# An antibody Fv against Alt a 1, replacement by replacement

The target, the major allergen Alt a 1 from Alternaria alternata: APLESRQDTASCPVTTEGDYVWKISEFYGRKPEGTYYNSLGFNIKATNGGTLDFTCSAQADKLEDHKWYSCGENSFMDFSFDSDRSGLLLKQKVSDDITYVATATLPNYCRAGGNGPKDFVCQGVADAYITLVTLPKSS

The starting Fv: VH: QVQLVQSGAEVKKPGASVKVSCKAFGYTFTKYYIHWVRQAPGQGLEWVGWINPNNGKTNYAQKFQGRVTMTRDTSISTAYMELSRLRSDDTAVYYCARWVQTRGYFDIWGQGTMVTVSS VL: DIQMTQSPSSVSASVGDRVTIACRASESIFRYLNWYQQRPGKAPQLLIYAASRLHSGVPSRFSGSGSGTDFTLTINSLQPEDFATYYCQQIMYFIATFGGGTKLEIK

Here is the predicted structure of the unmutated complex.
């Protein structure tokens, strides 16, 4: 099966349209030693007819699970991930006082990457929809 | 402004080594990976490898393993590529380029350094 | 290993023409493809990223399209400064792979 997990406790049932519902697609990742990512990316697209449509990615010799990475051109959007469960967390700052957050599991399939027995490359096999909700101000 | 400035042209004999420098201006040197890309006369672009200026870690294309060494000196914001045991088919323009990790592209390139290997 | 193939290897055109350049990947790279322009004697310069998005300062006569394995760069109404070599680049998996290039020459 293309899906790895249905343990997304933040969204049940899954909403596919809304002002803060984003479609996550075209995930890729590389695990050069079979554990951590050294490269990953995905697209974020609005579901409400809006123009939001961009790519988030990160590359490093070792990317750290559960660390916030910037989407770059949209400094208001950060992401974090869980390489073991293919989890994605989004954090979107909409004002100084308002931040939206969400989580999703990214359906994907991994195969041998070709650079050694532990090298794996992973690609998304289905879109994921992620509904962002307000985060209470923590500080 | 933001730029990468490379060292001047080199003429070398087969079997020698060459070390090309790439000095960064106008940005925080340690925040971006530097890649090296070469181009033989009349040919396309060939990726050589990258260096993480923050910690000095490198990754080389398999073709260059054992012959290339990439280093940096953070005190002068400069990356280096050294290629040893030169052959005539190493004749090329060598570019350094800044890699934008959040997008996966080269946004700034050095002007290139011509390395000619001839007997 | 992902192979990138560009076609044609060269094309002759006149100022004002529309030119289309193709790039094919040996396996799906989704939209993770860039286009660079290299003018004679100069370093490459980024034109397009994510298959279709223009880099800052790139004229609107440039456009990119495609996803998966087949990609196209289109230049509408060629200008004299557009006579250059164009390279596609896939960037998945932290390995930069370039196509062989397409040289655009004045007719």
């Amino acid at each position: 099966a293309p899906l790895e997990s249905r343990q997304d406790t933040a969204s049940c049932p899954v909403t596919t349209e809304g002002d803060y519902v984003w479609k996550i697609s075209e995930f890729y990742g590389r695990k050069p030693e079979g554990t951590y990512y050294n490269s990953l990316g995905f697209n974020i697209k609005a579901t409400n007819g809006g123009t939001l449509d961009f790519t988030c990615s990160a590359q490093a010799d070792k990317l750290e699970d559960h660390k916030w990475y910037s989407c770059g051109e949209n400094s208001f959007m950060d992401f974090s991930f869980d390489s073991d469960r293919s989890g994605l967390l989004l954090k979107q700052k909409v004002s100084d006082d308002i931040t939206y957050v969400a989580t999703a599991t990214l359906p994907n399939y991994c195969r041998a990457g070709g650079n050694g027995p532990k090298d794996f490359v992973c690609q998304g096999v289905a879109d994921a929809y992620i509904t962002l909700v307000t985060l209470p101000k923590s500080s | 402004q933001v730029q990468l400035v490379q060292s001047g042209a080199e003429v070398k004999k087969p079997g020698a080594s060459v070390k090309v420098s790439c000095k960064a201006f106008g940005y925080t040197f340690t925040k971006y990976y530097i890649h090296w890309v070469r181009q033989a006369p009349g040919q396309g672009l060939e990726w050589v490898g990258w260096i993480n200026p923050n910690n000095g870690k490198t990754n080389y294309a398999q073709k260059f393993q054992g012959r290339v060494t990439m280093t940096r000196d953070t005190s002068i914001s400069t990356a280096y590529m050294e290629l040893s045991r030169l052959r005539s088919d190493d004749t090329a323009v060598y570019y350094c380029a800044r890699w934008v990790q959040t997008r996966g592209y080269f946004d700034i390139w050095g002007q290139g350094t011509m390395v000619t290997v001839s007997s | 290993d992902i192979q990138m193939t560009q076609s044609p290897s060269s094309v002759s055109a006149s100022v004002g023409d529309r030119v289309t350049i193709a790039c094919r990947a040996s396996e799906s790279i989704f939209r993770y493809l860039n286009w660079y322009q290299q003018r004679p004697g100069k370093a490459p310069q980024l034109l397009i990223y994510a298959a279709s998005r223009l880099h800052s300062g790139v004229p609107s006569r440039f456009s990119g399209s495609g996803s998966g394995t087949d990609f196209t760069l289109t230049i509408n109404s060629l200008q004299p400064e557009d006579f250059a070599t164009y390279y596609c680049q896939q960037i998945m998996y932290f390995i930069a792979t370039f196509g062989g290039g397409t040289k655009l020459e004045i007719k």

The site lay mostly on β-strands. VL covered target Glu26, Tyr28 and Gln123, with salt bridges reaching to Asp53 and Arg111, while VH met the stretch from Thr55 to Asp61 and the loop around Gly72.

All structures and binding outcomes here were computed, and none was measured. Numbering is sequential along each chain. Binder residues carry the prefix VH or VL, and residues without one belong to the target. Each step was made on the current lead, the best design up to that point.

## CDR-L1 and the acidic patch

In step 1, VL R31H + VL Y32L had a far lower predicted affinity than the starting design. VL Arg31 had formed salt bridges with Glu26 and Asp53. VL Tyr32 had lain against Glu26, Tyr28 and Thr55 and hydrogen-bonded to the backbone of Glu26 and Phe42, which a leucine side chain cannot do. The variant could not be placed reliably, so its new contacts were unknown.

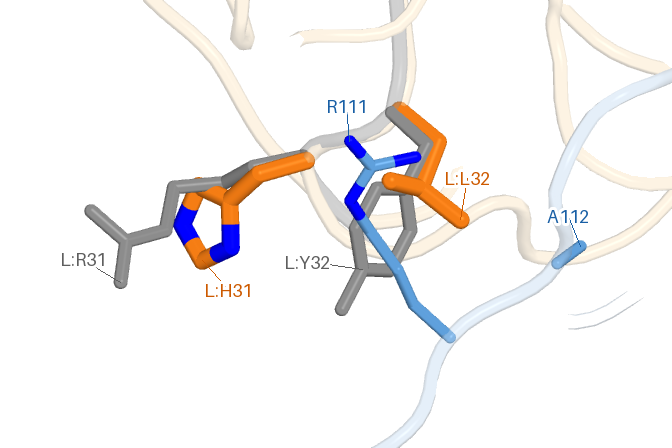
VL R31H + VL Y32L near target Arg111 and Ala112, with the old binder laid onto the new pose, old side chains gray, new ones orange and target residues blue. The close-ups each come from a single predicted structure, whose polar contacts are dashed; the text goes by what most predictions agree on, which may be fewer bonds.

In step 2, VH K31R + VL R31S seemed, by prediction, to bind far less strongly than the current lead. VH Lys31, in CDR-H1, had made no steady contact, so suspicion fell on the loss of positive charge beside Glu26 and Asp53. With two replacements and no trustworthy pose, that remained a guess about this particular background.

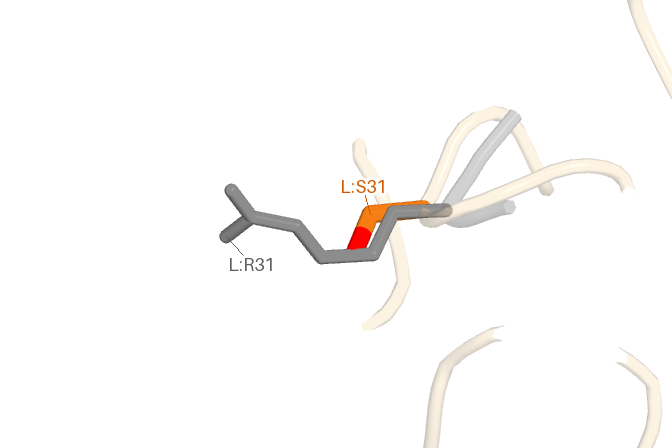
VL R31S, with the old binder laid onto the new pose and no target residue near enough to draw.

Under VL R31H + VL Y32D, step 3, predicted affinity fell steeply. VL His31 rested on Asp53 and hydrogen-bonded to Thr55, while VL Asp32 traded the tyrosine's contacts for a hydrogen bond to Ser57. The pose shifted, and VH Lys57 lost its salt bridge to Asp61. A short carboxylate was plausibly a poor substitute for a ring beside an already acidic surface.

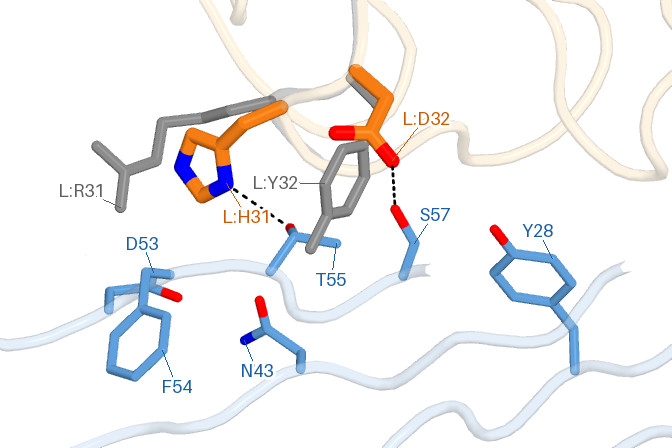
VL R31H + VL Y32D near target Tyr28, Asp53, Thr55 and Ser57, with the old binder laid onto the new pose.

## The VL aromatics around target Tyr28

With VL Y93F, step 4, modelled affinity probably stayed level with the current lead. The phenylalanine in CDR-L3 kept the packing on Tyr28, Gly29, Arg30 and Val121, and leaned on Gln123 where the tyrosine had made a hydrogen bond. The hydroxyl thus looked dispensable, but the replacement was not kept.

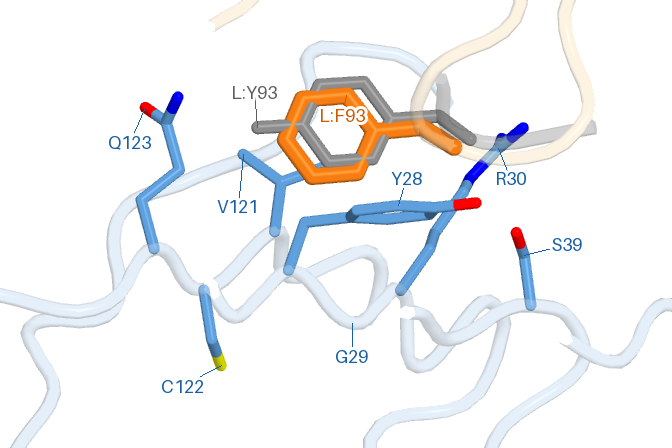
VL Y93F among target Tyr28, Gly29, Arg30, Val121 and Gln123.

For step 5, VL Y32M + VL R53W, the computed verdict was a badly impaired binder. VL Arg53, in CDR-L2, had held Asp53 by a salt bridge and a hydrogen bond to its backbone. The pair removed that charge along with the ring and hydroxyl of VL Tyr32, offering hydrophobic groups to a largely polar patch. No dependable pose emerged to show which mattered more.

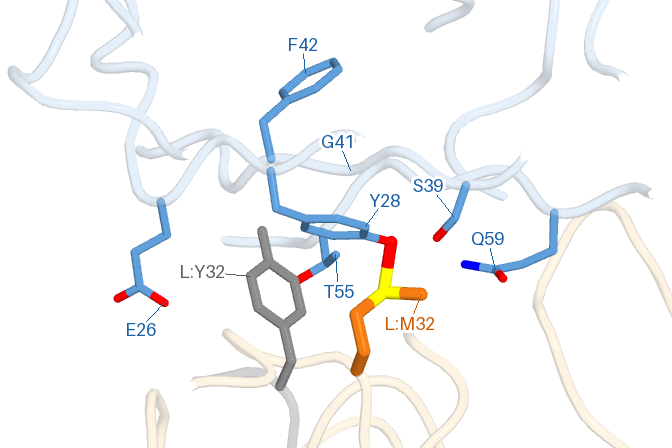
VL Y32M near target Glu26, Tyr28, Phe42 and Thr55.

## CDR-H3 beside target Gln59

In step 6, VH G104T had a higher predicted affinity than the starting design and became the current lead. The glycine had only grazed Ser57 and Gln59, and the threonine brushed these and Tyr28. Nearby, the backbone of VL Met92 gained hydrogen bonds to Ser39 and Gln59, while VH Trp99 lost its bond to Gln59. With so little direct contact, the small β-branched side chain may have helped by steadying the loop or settling its neighbours.

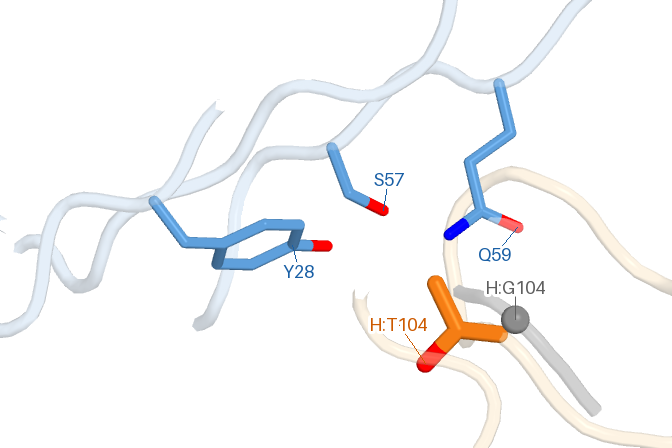
VH G104T beside target Tyr28, Ser57 and Gln59.

## The VL salt bridges and the CDR-H3 contact

In step 7, VL Y32M + VL R53N appeared in the prediction to bind much less strongly than the current lead. VL Met32 still touched Tyr28 but lost the tyrosine's packing and hydrogen bond at Glu26, and VL Asn53 found no lasting partner in place of Asp53. Hydrophobic contact with Tyr28 apparently could not make up for the polar contacts given up.

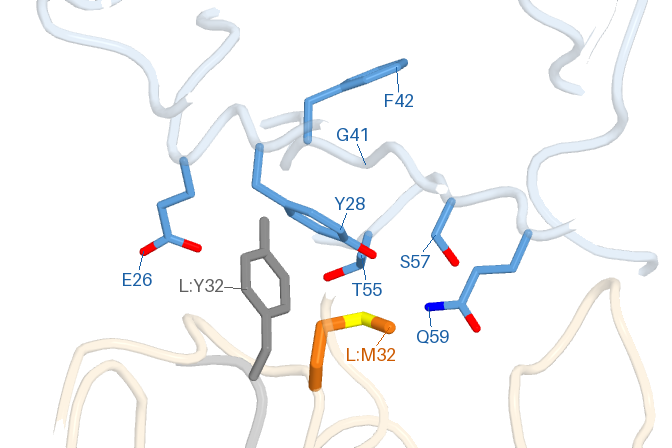
VL Y32M near target Glu26, Tyr28, Thr55 and Ser57.

Under VL E27T, step 8, predicted affinity moved downward. VL Glu27, in CDR-L1, had formed a salt bridge with Arg111, which the shorter, neutral threonine scarcely reached. As this replacement came alone, it suggested that the acidic side chain was useful in this lead.

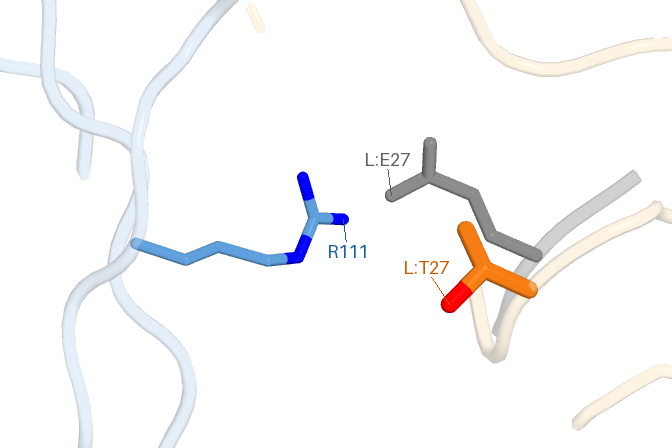
VL E27T beside target Arg111.

With VH T104Y + VL E27Q, step 9, modelled affinity probably sank far below the current lead. VH Tyr104 packed against Tyr28, Ser57, Ala58 and Gln59 and hydrogen-bonded to Tyr28 and the backbone of Leu40 and Ala58. However, VL Gln27 let go of Arg111, and VL Tyr32 lost its bond to the Glu26 backbone. The bulky ring may have won its contacts at the expense of CDR-L1, though its effect could not be separated from the lost charge.

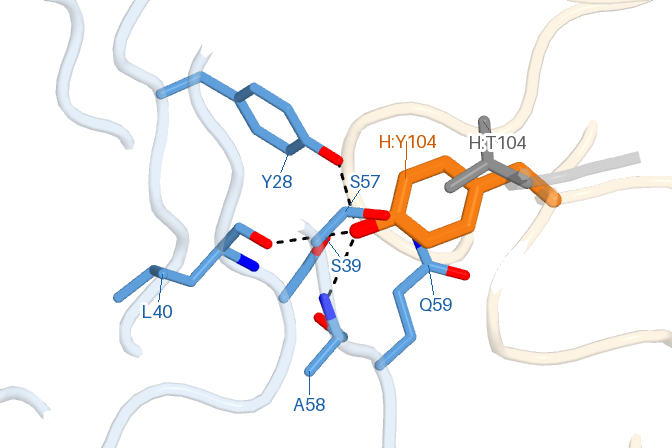
VH T104Y among target Tyr28, Leu40, Ser57, Ala58 and Gln59.

For step 10, VH W99F + VH T102N, the computed verdict was an improved binder, and both CDR-H3 replacements were carried forward. VH Phe99 lay on Gln59 as the tryptophan had, so a smaller ring seemed sufficient. VH Asn102 gave up the threonine's contact with Gly72 and bonded to Ser57 through its own backbone. These modest changes did not reveal which replacement was responsible.

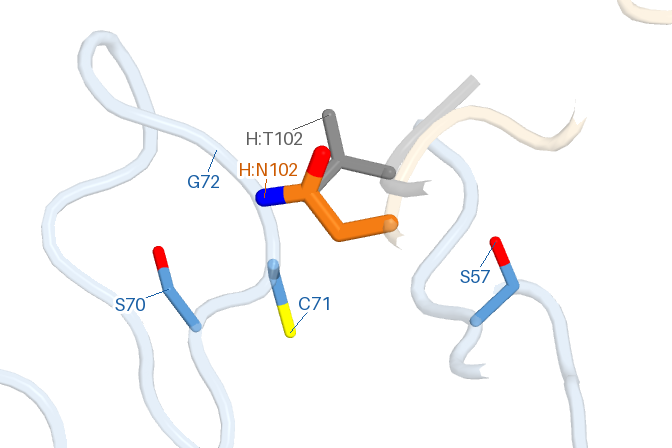
VH T102N near target Ser57, Cys71 and Gly72.

## The centre of the site, from target Glu26 to Gln59

In step 11, VL R31H had a predicted affinity similar to the current lead and was not kept. The histidine exchanged the salt bridges to Glu26 and Asp53 for hydrogen bonds to Glu26 and Thr55, and packed against Glu26 and Asn43. This tolerance pointed to the loss of VL Tyr32 as the likelier trouble in steps 1 and 3, although the background had since changed.

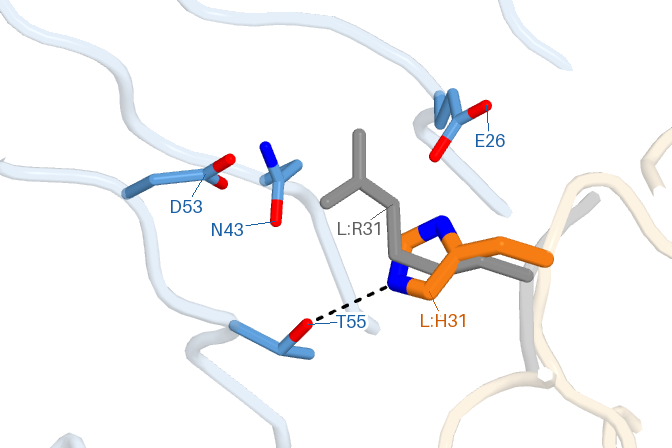
VL R31H among target Glu26, Asn43, Asp53 and Thr55.

In step 12, VH N102T + VL I91H seemed, by prediction, to bind far less strongly than the current lead. The backbones of VH Asn102 and VL Ile91 had bonded to Ser57 and Gln59 respectively, and the variant had no reliable placement. Since earlier leads had carried VH Thr102, the more likely cause was the polar histidine ring replacing an aliphatic side chain in CDR-L3.

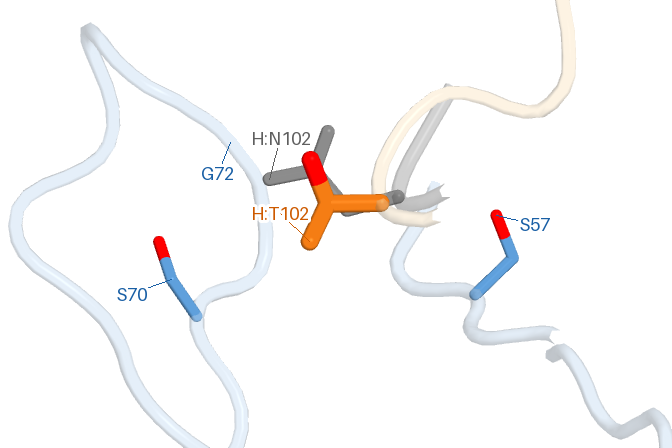
VH N102T near target Ser57, Ser70 and Gly72.

Under VH N102T + VL Y32R, step 13, predicted affinity edged upward, and the variant became the current lead. VL Arg32 preserved the tyrosine's packing on Tyr28 and its bond to the Glu26 backbone, and added a salt bridge to Glu26 and a hydrogen bond to Asn43. Unlike leucine, methionine or aspartate, arginine can both pack and donate hydrogen bonds, which may explain its fit.

The pose also shifted. VH Thr102 now lay against Phe54, Gly72 and Glu73, bonding to Thr55 and Glu73 in place of Ser57, while VH Tyr33 moved from Ala60 and Asp61 to Gln59. The slight gain could not be assigned to either replacement alone.

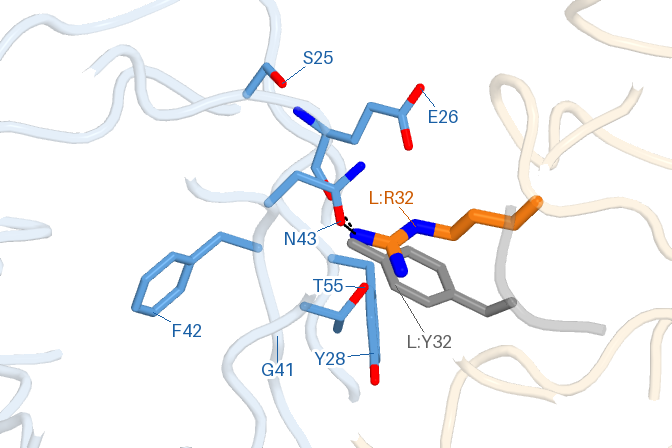
VL Y32R among target Glu26, Tyr28, Asn43 and Thr55.

## The rim at CDR-L1 and CDR-H1

With VL S28Y, step 14, modelled affinity probably held level, and the current lead stood. Serine and tyrosine both bonded to Gln123 through their backbone, which would explain why a much larger side chain made little difference.

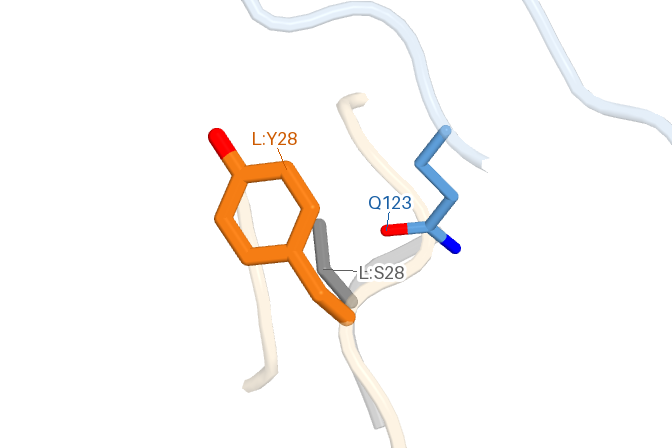
VL S28Y beside target Gln123.

For step 15, VH K31R + VL R31S, the computed verdict was an equivalent binder, and neither was kept. VH Arg31 packed on and hydrogen-bonded to Asn74, which the lysine had only skimmed. VL Ser31 retained the backbone bond to Glu26 and added one from its hydroxyl. The same pair had fared very badly in step 2, but in this lead VL Arg31 had no salt bridges to lose, and VL Arg32 may have taken over its role at Glu26.

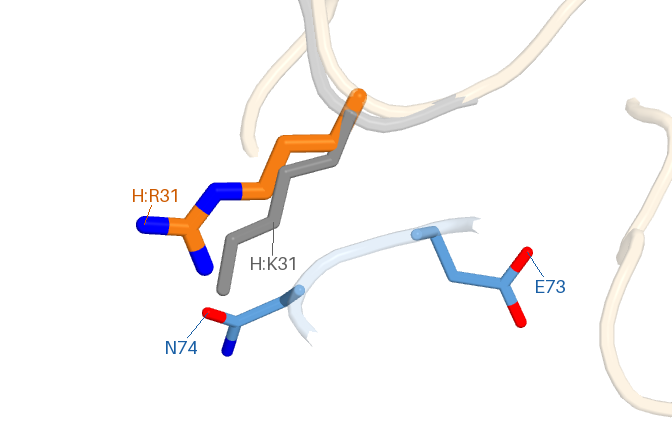
VH K31R beside target Glu73 and Asn74.

## CDR-L3 and the edge of CDR-H2

In step 16, VL Y93F again had a predicted affinity similar to the current lead and was left aside. The ring stayed on Tyr28, Gly29, Arg30 and Val121 without the hydrogen bond to Gln123. The salt bridge from VL Glu27 to Arg111 also disappeared, while VL Arg31 regained one with Glu26, so the Arg111 contact did not look essential in every setting.

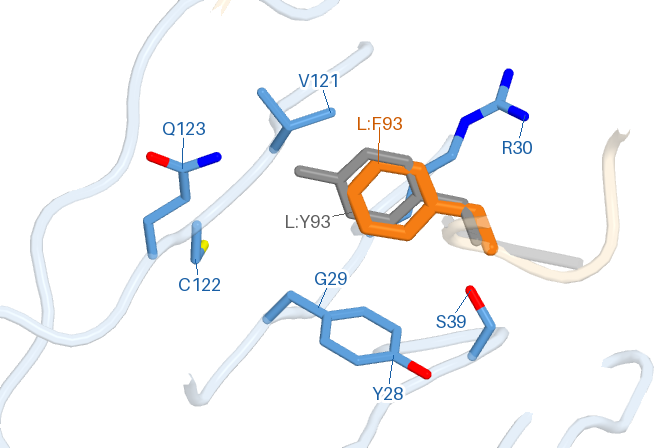
VL Y93F against target Tyr28, Gly29, Arg30, Val121 and Gln123.

In step 17, VH N54D + VL M92I appeared in the prediction to bind about as strongly as the current lead, which was retained. Neither VH Asn54 nor VH Asp54 engaged the target steadily, and VL Ile92 rested on Tyr28 as the methionine had. Either hydrophobic side chain seemed able to cover that ring.

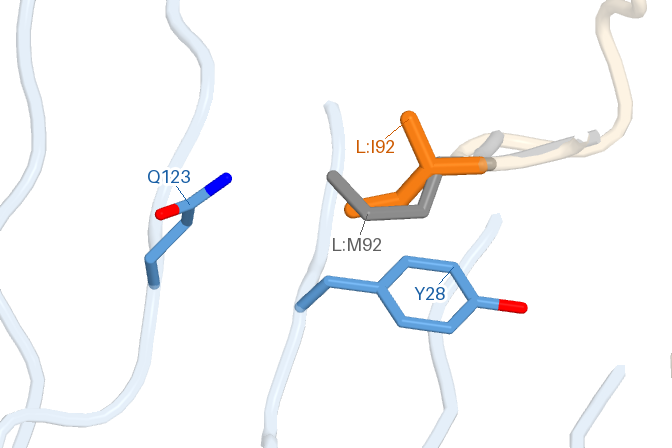
VL M92I near target Tyr28 and Gln123.

Under VH N55D + VL Y93F, step 18, predicted affinity did not move appreciably, and the lead was unchanged. VH Asp55, like the asparagine before it, had no persistent partner. VL Phe93 once more kept the ring's packing, now including Ser39, without the bond to Gln123. As in step 16, the Arg111 salt bridge was lost at no evident cost.

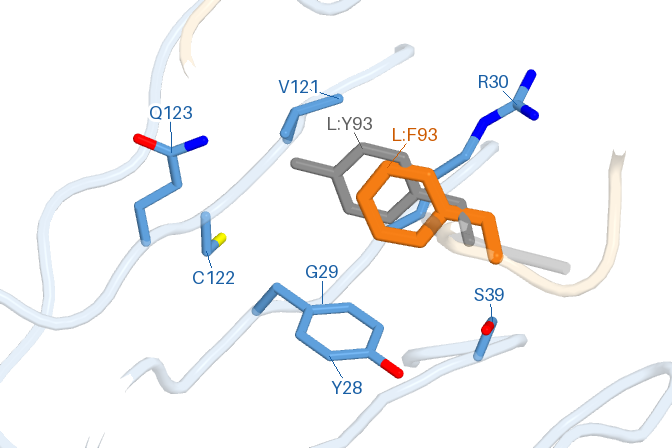
VL Y93F among target Tyr28, Arg30, Ser39, Val121 and Gln123.

## The whole interface

The best design overall came from step 13. It differed from the start by VH W99F + VH G104T + VL Y32R and was predicted to bind far better.

Its sequence: VH: QVQLVQSGAEVKKPGASVKVSCKAFGYTFTKYYIHWVRQAPGQGLEWVGWINPNNGKTNYAQKFQGRVTMTRDTSISTAYMELSRLRSDDTAVYYCARFVQTRTYFDIWGQGTMVTVSS VL: DIQMTQSPSSVSASVGDRVTIACRASESIFRRLNWYQQRPGKAPQLLIYAASRLHSGVPSRFSGSGSGTDFTLTINSLQPEDFATYYCQQIMYFIATFGGGTKLEIK

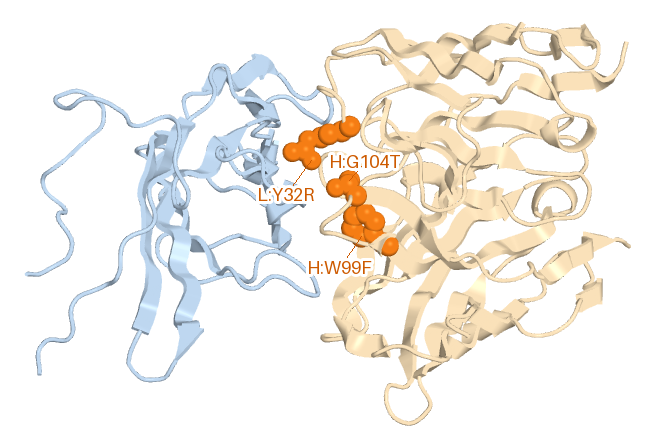
The whole complex, with the target pale blue, the binder pale orange and the side chains that differ from the start as orange spheres.

The predictions favored a binder anchored on target Glu26 and Tyr28. At VL 32 they preferred arginine or tyrosine, side chains able to pack on Tyr28 while donating a hydrogen bond to the Glu26 backbone. Beside it, an aromatic ring at VL 93 and a hydrophobic residue at VL 92 served well. Every lead also kept VL Arg53 opposite Asp53 and VL Glu27 opposite Arg111, though the latter contact seemed to depend on context. In CDR-H3, the favored arrangement was threonine at VH 104, phenylalanine at VH 99 and a small polar residue at VH 102. VL 28 and VH 54 and 55 tolerated the replacements tried, as did position 31 of both chains once VL Arg32 was present.

The predictions argued against threonine at VL 27 and preferred threonine to glycine at VH 104. On the evidence of paired replacements only, they also argued against leucine, methionine or aspartate at VL 32, an uncharged residue at VL 53, glutamine at VL 27, histidine at VL 91 and tyrosine at VH 104, however extensive that tyrosine's contacts looked.